Changes to a nanobody against a DUF6314 protein

The surface covered by the nanobody lay across several strands of the target, a DUF6314 domain-containing protein from Rhodobacterales, and took in some adjoining loops. The strands presented aliphatic and aromatic side chains mixed with charged ones, while the loops offered exposed backbone and residues such as leucine, proline and alanine.

Target sequence: MLTLADFAGTWRLHRTIEDHLGPPGRFEGVASLRPEGDGLRYREDGVLRLGDGPAMAAHRDYLWHHAGDLIEVRFPDGRPFHAFRPEGCAPGTDHPCGLDLYRVTYDVTAWPAWGTEWVVTGPAKDYRMRSAYRRA

Starting nanobody sequence: QVQLQESGGGLVQAGGSLRLSCAASGSTSLIGIMGWYRQAPGKEREQVAGITKKDYIEYADSVKGRFTISRDNDTVYLQMNSLKPEDTAVYYCAAEVLTYDGIDDDYIYWGQGTQVTVSS

The two are predicted to dock like this:
């Protein structure tokens, strides 16, 4: 079973988005997980393209901490987001937000390559997002 | 980037009608919700109506039955009937875009606003 420290460092990130309400998306970028407090600060920066559209800069941040055998992921302001077990290929905890539902799966079976899949549904949302991480 | 251009505001007598339009341009494939907000002097901006890509529609209670939102591709309309002096405000078109980042998708692009004035 991996620990939080195993994720530290810099990762090349490739993401595909299958949006059932819009064009497909691609994201290419870099993610870093660096020590901050008693956890890691996750930061990704990159470029998103939807269909044949223009390149769009994009970024996001999260906070990662141990919660027992789980890794808890929070938004930068500390609000909870989800948690996952860093072992095998398993679903993390669901994240309901208003009428939207965010479901995630983490796959660490090919470590140090790892990835996630998000399935997001709601009144204005219907997409699946797959992210692949490789050490930089 | 999303740009929003409103039109259709103006001065109208109570009981009259106006139709607002808002055309979106730019990265419009990211837009999940379009709608209208309004702000009267000294008050907070409030949602009037919204419509999603799935055509789910929501109205503020104060306008239900009098206002109708509709969408044609990247253009949204607000038909305002039976107008009252209390409807006087600057009306803003709004577009909420997807960021594909969990719940941090409340980025809202705003139009410049169009004045609606309802005289008694």
């Amino acid at each position: 079973m991996l620990t939080l420290a195993d994720f530290a460092g810099t990762w090349r990130l490739h993401r595909t988005i299958e949006d059932h309400l819009g064009p497909p998306g691609r994201f290419e970028g870099v993610a870093s997980l660096r020590p901050e407090g008693d956890g890691l600060r996750y930061r990704e920066d990159g470029v998103l393209r939807l269909g044949d559209g223009p390149a769009m800069a994009a970024h996001r941040d999260y906070l990662w901490h141990h919660a027992g055998d789980l890794i808890e992921v929070r938004f930068p302001d500390g609000r909870p987001f989800h948690a996952f077990r860093p072992e095998g290929c398993a679903p993390g905890t669901d994240h309901p937000c208003g009428l939207d539902l965010y479901r995630v799966t983490y796959d660490v079976t090919a470590w140090p390559a790892w990835g996630t899949e998000w399935v997001v549904t709601g009144p204005a949302k219907d997409y699946r997002m797959r992210s692949a991480y490789r050490r930089a | 980037q999303v740009q929003l251009q409103e039109s259709g505001g103006g001065l109208v007598q109570a009981g009259g009608s106006l139709r607002l339009s808002c055309a979106a341009s730019g990265s419009t494939s990211l837009i999940g919700i379009m709608g209208w907000y309004r702000q009267a002097p000294g008050k907070e901006r409030e949602q009037v109506a919204g419509i999603t890509k799935k055509d789910y529609i929501e109205y503020a209670d104060s306008v239900k039955g009098r206002f109708t939102i509709s969408r044609d591709n990247d253009t949204v309309y607000l038909q305002m009937n039976s107008l009252k002096p209390e409807d006087t405000a600057v009306y803003y078109c709004a577009a909420e875009v997807l960021t594909y980042d969990g719940i941090d998708d409340d980025y809202i692009y705003w139009g410049q606003g169009t004045q609606v004035t309802v005289s008694s």

All structures and binding outcomes described here were predicted by computation, not measured.

In the starting design, the binder's CDR1 and CDR2 loops lay mainly against the target loops holding L21, P23, P123 and A124. CDR3 reached over the strands, placing binder Y100 against target I17 and Y127, and binder I103 against target F75, H95, C97 and Y102. Each variant made one change to the best design so far and was compared with it.

Think of Y56M, in CDR2, as a neutral change for predicted binding. The binder's tyrosine had rested against target P123, and methionine did the same, suggesting that a flexible nonpolar chain could stand in for the ring. Elsewhere, a salt bridge appeared between binder D104 and target R79, with no net benefit. The starting design was kept.

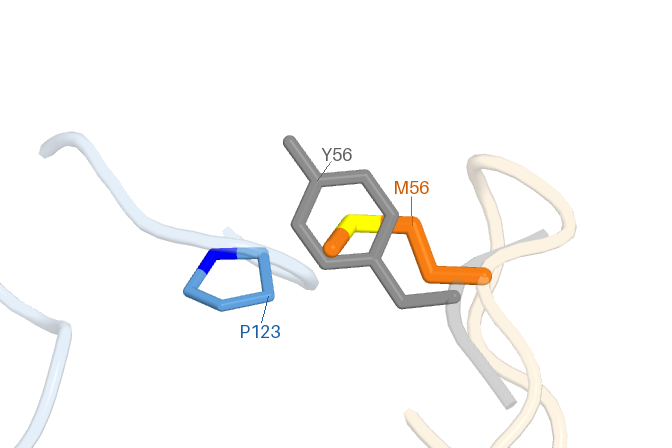
Y56M beside target P123, with the old side chain in gray, the new one in orange and the target in blue. These views use one predicted model apiece and draw its polar contacts as dashes; the text follows the consensus of the predictions, so the two can differ.

Binding to the target under K53L, also in CDR2, was predicted to be impaired. Lysine had donated a hydrogen bond to the backbone of target L21, which a leucine side chain cannot do. Losing that bond may have mattered, but the variant could not be placed reliably on the target, so its contacts were unknown. The change was dropped.

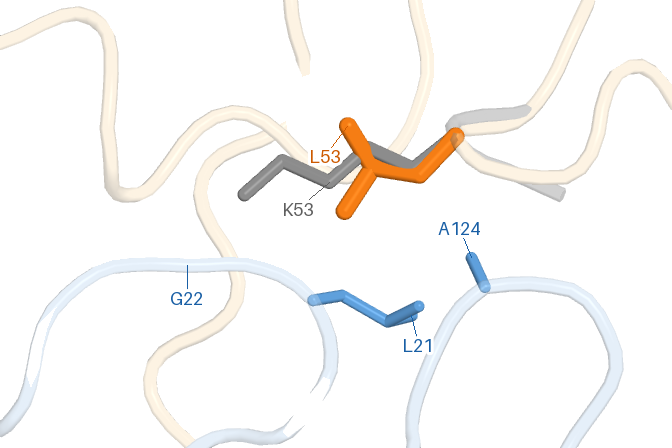
K53L laid onto the earlier design's pose, near target L21, G22 and A124.

Taken alone, the K53M variant was expected to bind less tightly than the best design so far. It too lacked a dependable modelled position. Methionine is long and unbranched like lysine but has no charged amino group to offer the backbone of target L21, so the two replacements together pointed to a need for lysine's polar tip. K53 stayed.

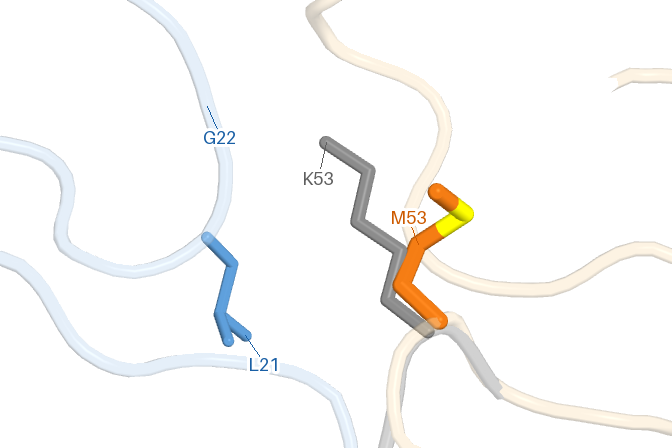
K53M superimposed on the earlier design's pose, near target L21 and G22.

Consider T52E, in CDR2, which worsened predicted binding. Threonine had fitted against target P123 and A124 while hydrogen bonding to the P123 backbone. No trustworthy arrangement emerged for the glutamate variant. A longer, negatively charged side chain would plausibly sit badly so close to backbone carbonyls, to which it could not donate a hydrogen bond. The change was discarded.

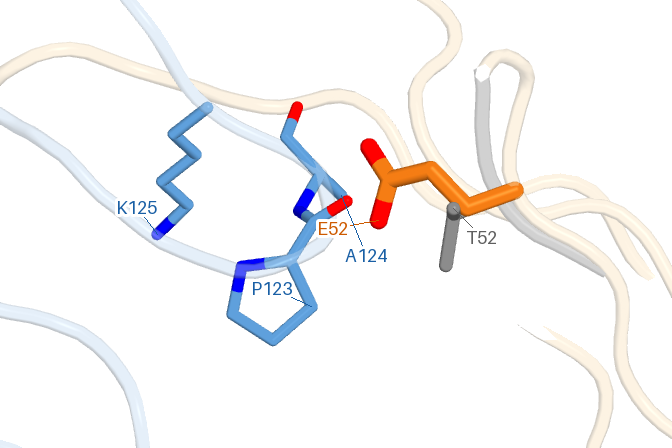
T52E laid onto the earlier design's pose, with target P123, A124 and K125.

For G32R, in CDR1, the computed verdict was stabilizing for binding. Glycine had only grazed target A124, whereas arginine formed a salt bridge with target D19 and lay along L21 and A124. Binder L30 also gained contact with target P23, and binder Y100 with target M129. The benefit could have come from the new contacts or from steadying the loop by replacing a flexible glycine, and this variant did not separate the two. G32R was carried forward.

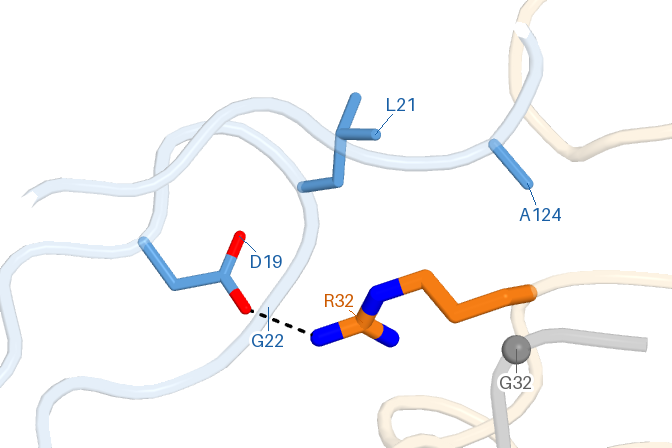
G32R with target D19, L21, G22 and A124.

The short version for T52V: likely worse binding, as modelled. Valine is about the size of threonine but has a methyl in place of the hydroxyl. It still touched target A124 but lost both the hydrogen bond and the packing at P123. Binder K53 also let go of target L21, and binder L30 of target P23. The hydroxyl therefore seemed to help position CDR2 against the target's loops, and T52 was retained.

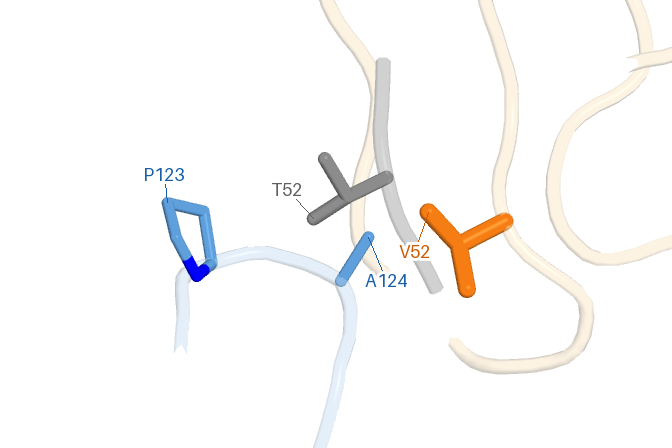
T52V next to target P123 and A124.

Think of Y100I, in CDR3, as a large downgrade to predicted binding. Tyrosine had nestled among target I17, D19, L50, Y127 and M129 and hydrogen bonded to D19. A broad ring with a polar tip suits such a mostly nonpolar patch with an acid beside it. Isoleucine has neither the reach nor the hydroxyl, which probably explained the loss, although the variant's placement was too uncertain to show new contacts. Y100 was kept.

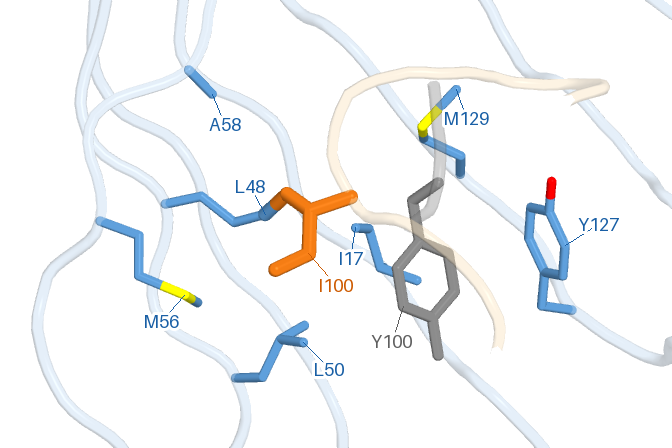
Y100I among target residues including I17, L48, L50, Y127 and M129.

Binding to the target under R32T was predicted to be preserved. Threonine merely brushed target A124, giving up arginine's salt bridge to D19 and its contact with L21. Also lost were the contacts of binder L30 with target P23 and binder Y100 with target M129, and the hydrogen bond from binder K54 to the target K125 backbone. The salt bridge thus appeared dispensable, and the earlier gain may have owed more to replacing glycine. With no advantage to threonine, R32 stayed.

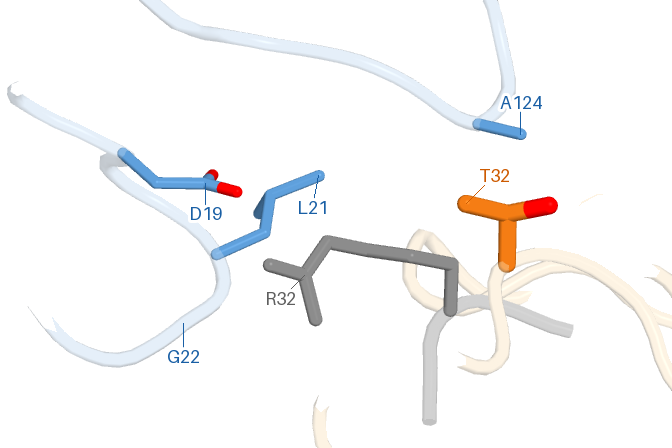
R32T with target D19, L21, G22 and A124.

Taken alone, the I103P variant, in CDR3, was expected to bind more tightly than the best design so far. In that design, isoleucine had touched target F75, H95 and Y102. Proline kept those partners and also met target F81 and C97. Its compact ring packs well against aromatic faces and restricts the backbone, so a closer fit, a firmer loop or both may have contributed. I103P was carried forward alongside G32R.

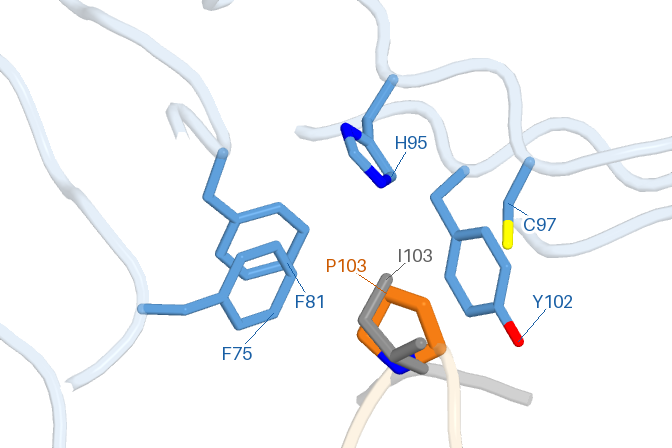
I103P among target F75, F81, H95, C97 and Y102.

Consider D101F, in CDR3, which weakened modelled binding. Aspartate had made only glancing contact with target H59, R60 and Y62. Phenylalanine leaned on target A58 and made a hydrogen bond through its backbone to R60, while binder L30 lost target P23. These contacts did not clearly explain the result. Possibly an acid was better suited than a bulky nonpolar ring to the neighbourhood of the positively charged R60. The change was dropped.

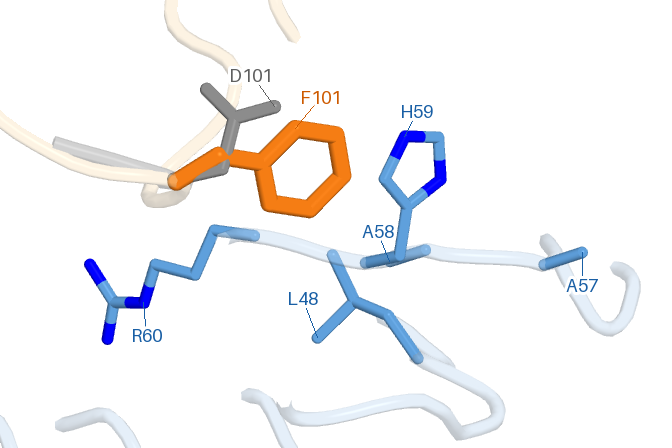
D101F near target L48, A57, A58, H59 and R60.

For Y107I, toward the end of CDR3, the computed verdict was neutral for binding. Neither tyrosine nor isoleucine held a consistent contact with the target, so the position seemed to lie outside the working interface. The best design so far kept Y107.

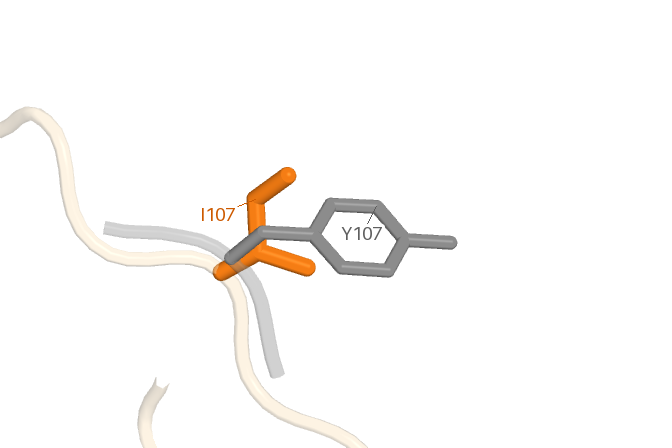
Y107I, with no target residue close enough to be drawn.

The short version for I33D, in CDR1: likely no change in predicted binding. Isoleucine had packed against target A124, which aspartate scarcely reached. That small nonpolar contact apparently contributed little, and the new charge may have remained accessible to water. The change was not adopted.

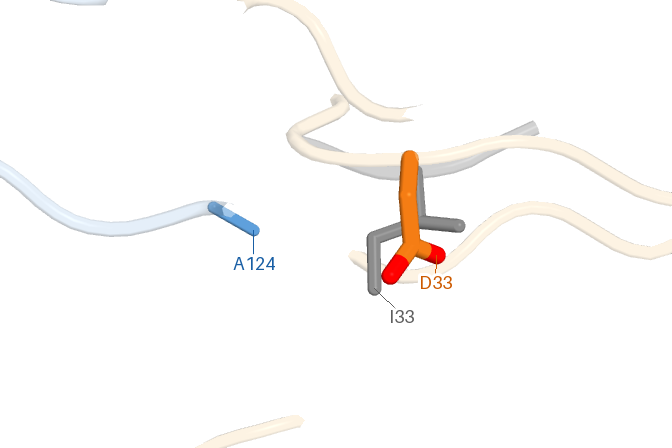
I33D beside target A124.

Think of Y56K as a downgrade to predicted binding. Lysine hardly met target P123, where tyrosine had rested. Binder T52 also lost its hydrogen bond and packing with that proline, and binder L30 lost target P23. Since methionine had been tolerated here, the likelier problem was the charge rather than the missing ring: a side chain that prefers water may have left P123 uncovered and unsettled the neighbouring threonine. Y56 stayed.

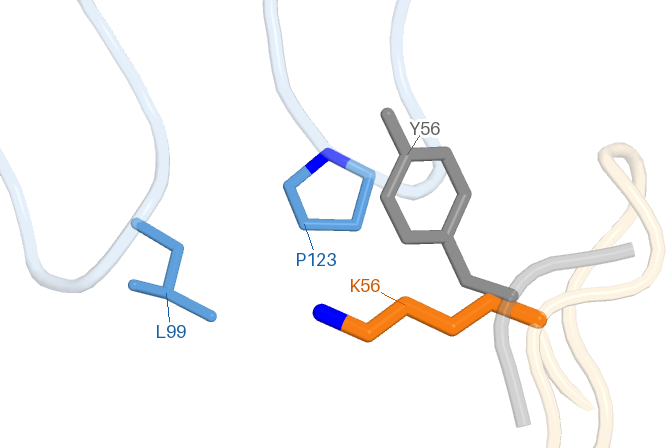
Y56K with target L99 and P123.

Binding to the target under T52W was predicted to be severely impaired. Tryptophan still lay against target P123 and A124, but threonine's hydrogen bond to the P123 backbone was gone. So were the bond from binder K54 to the target K125 backbone and the contact of binder L30 with target P23. Like glutamate and valine, tryptophan removed the hydroxyl, and its bulk probably disturbed the close approach of CDR2 as well. The change was discarded.

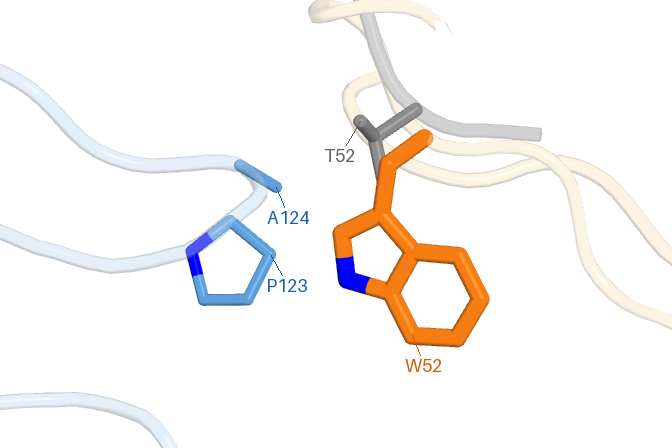
T52W next to target P123 and A124.

Taken alone, the G102H variant, in CDR3, was expected to bind about as tightly as the best design so far. Glycine had only skimmed target R60, Y62 and Y102. Histidine packed against target F81, Y102, W118, Y127 and M129, hydrogen bonded to Y127, and made a backbone hydrogen bond to Y62. Binder D105 gained a hydrogen bond to target Y102, while binder L30 lost target P23. The richer contacts brought no predicted gain, perhaps because burying a polar ring has its own cost. The binder kept its glycine.

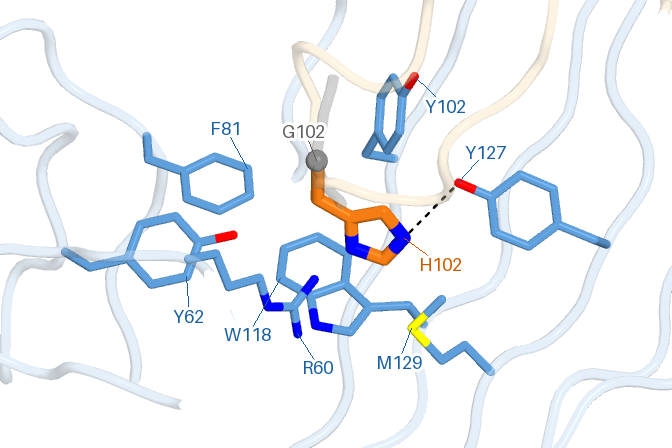
G102H among target R60, Y62, F81, Y102, W118, Y127 and M129.

Consider D105S, in CDR3, which improved predicted binding. Aspartate had formed a salt bridge with target K125 and a hydrogen bond to Y127. Serine made no lasting contact with the target, and binder L30 lost target P23, so the contacts did not account for the gain. One possibility was that removing the middle charge from the binder's run of D104, D105 and D106 eased repulsion within the loop. D105S was carried forward with G32R and I103P.

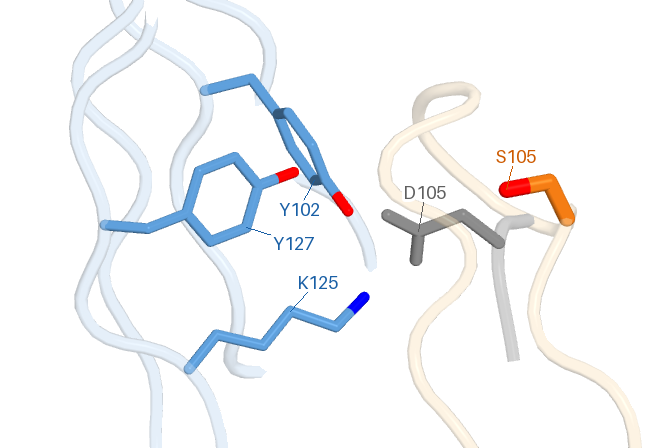
D105S near target Y102, K125 and Y127.

For L98A, in CDR3, the computed verdict was neutral for binding. Leucine had lain against target K125 and Y127, while the shorter alanine found no stable partner. Binder R32 lost its contact with target A124, and binder L30 regained target P23. The leucine's packing seemed either minor or offset by these adjustments. L98 was retained.

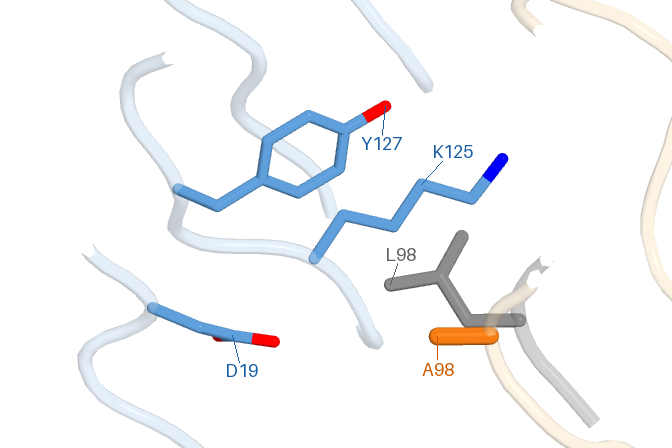
L98A with target D19, K125 and Y127.

The short version for Y56F: likely no change in modelled binding. Phenylalanine covered target P123 as tyrosine had, so the hydroxyl appeared unnecessary. Read with the methionine and lysine variants, this suggested that the position needed a nonpolar surface against the proline. The tyrosine stayed.

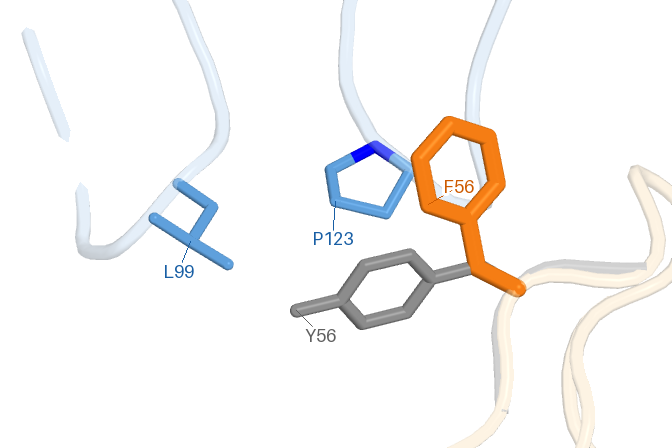
Y56F with target L99 and P123.

The best design overall combined G32R, I103P and D105S. It was predicted to bind far better than the starting design, with moderate confidence in the modelled interface. In that model, the acids flanking binder S105 both formed salt bridges, D104 with target R79 and D106 with target K125.

Final nanobody sequence: QVQLQESGGGLVQAGGSLRLSCAASGSTSLIRIMGWYRQAPGKEREQVAGITKKDYIEYADSVKGRFTISRDNDTVYLQMNSLKPEDTAVYYCAAEVLTYDGPDSDYIYWGQGTQVTVSS

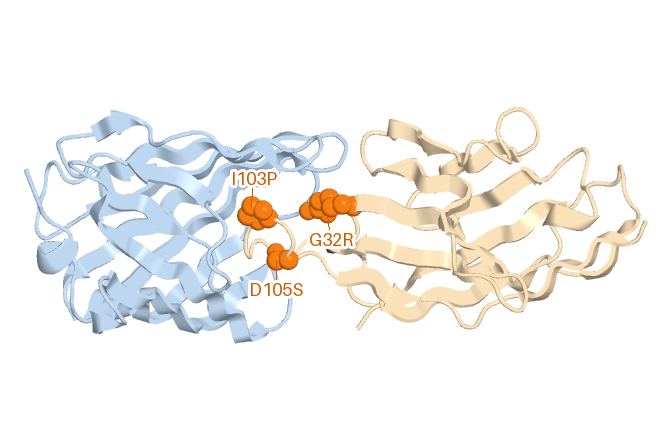
The whole final complex, with the target in pale blue, the binder in pale orange and the side chains that differ from the start as orange spheres.

Against this target, the predictions favored a CDR2 that met exposed backbone with hydrogen bond donors. That meant a small, hydroxyl-bearing threonine at binder position 52 for target P123 and a lysine at 53 for target L21, supported by tyrosine, phenylalanine or methionine at 56 to cover P123. In CDR3, they favored tyrosine at 100 for the patch around target I17, D19 and Y127, proline at 103 for the aromatic cluster around target F75 and F81, and serine over aspartate at 105. In CDR1, arginine at 32 was preferred to glycine, though threonine did about as well. Binder positions 33, 98, 102 and 107 each tolerated the one replacement tried.

The changes most to be avoided, by these predictions, were a bulky ring at binder position 52 and a short aliphatic side chain at 100. Glutamate or valine at 52, a nonpolar residue at 53, lysine at 56 and phenylalanine at 101 were also disfavored. Added contacts alone were a poor guide to predicted binding, which seemed to depend more on keeping T52, K53 and Y100 and matching each side chain to the surface opposite it.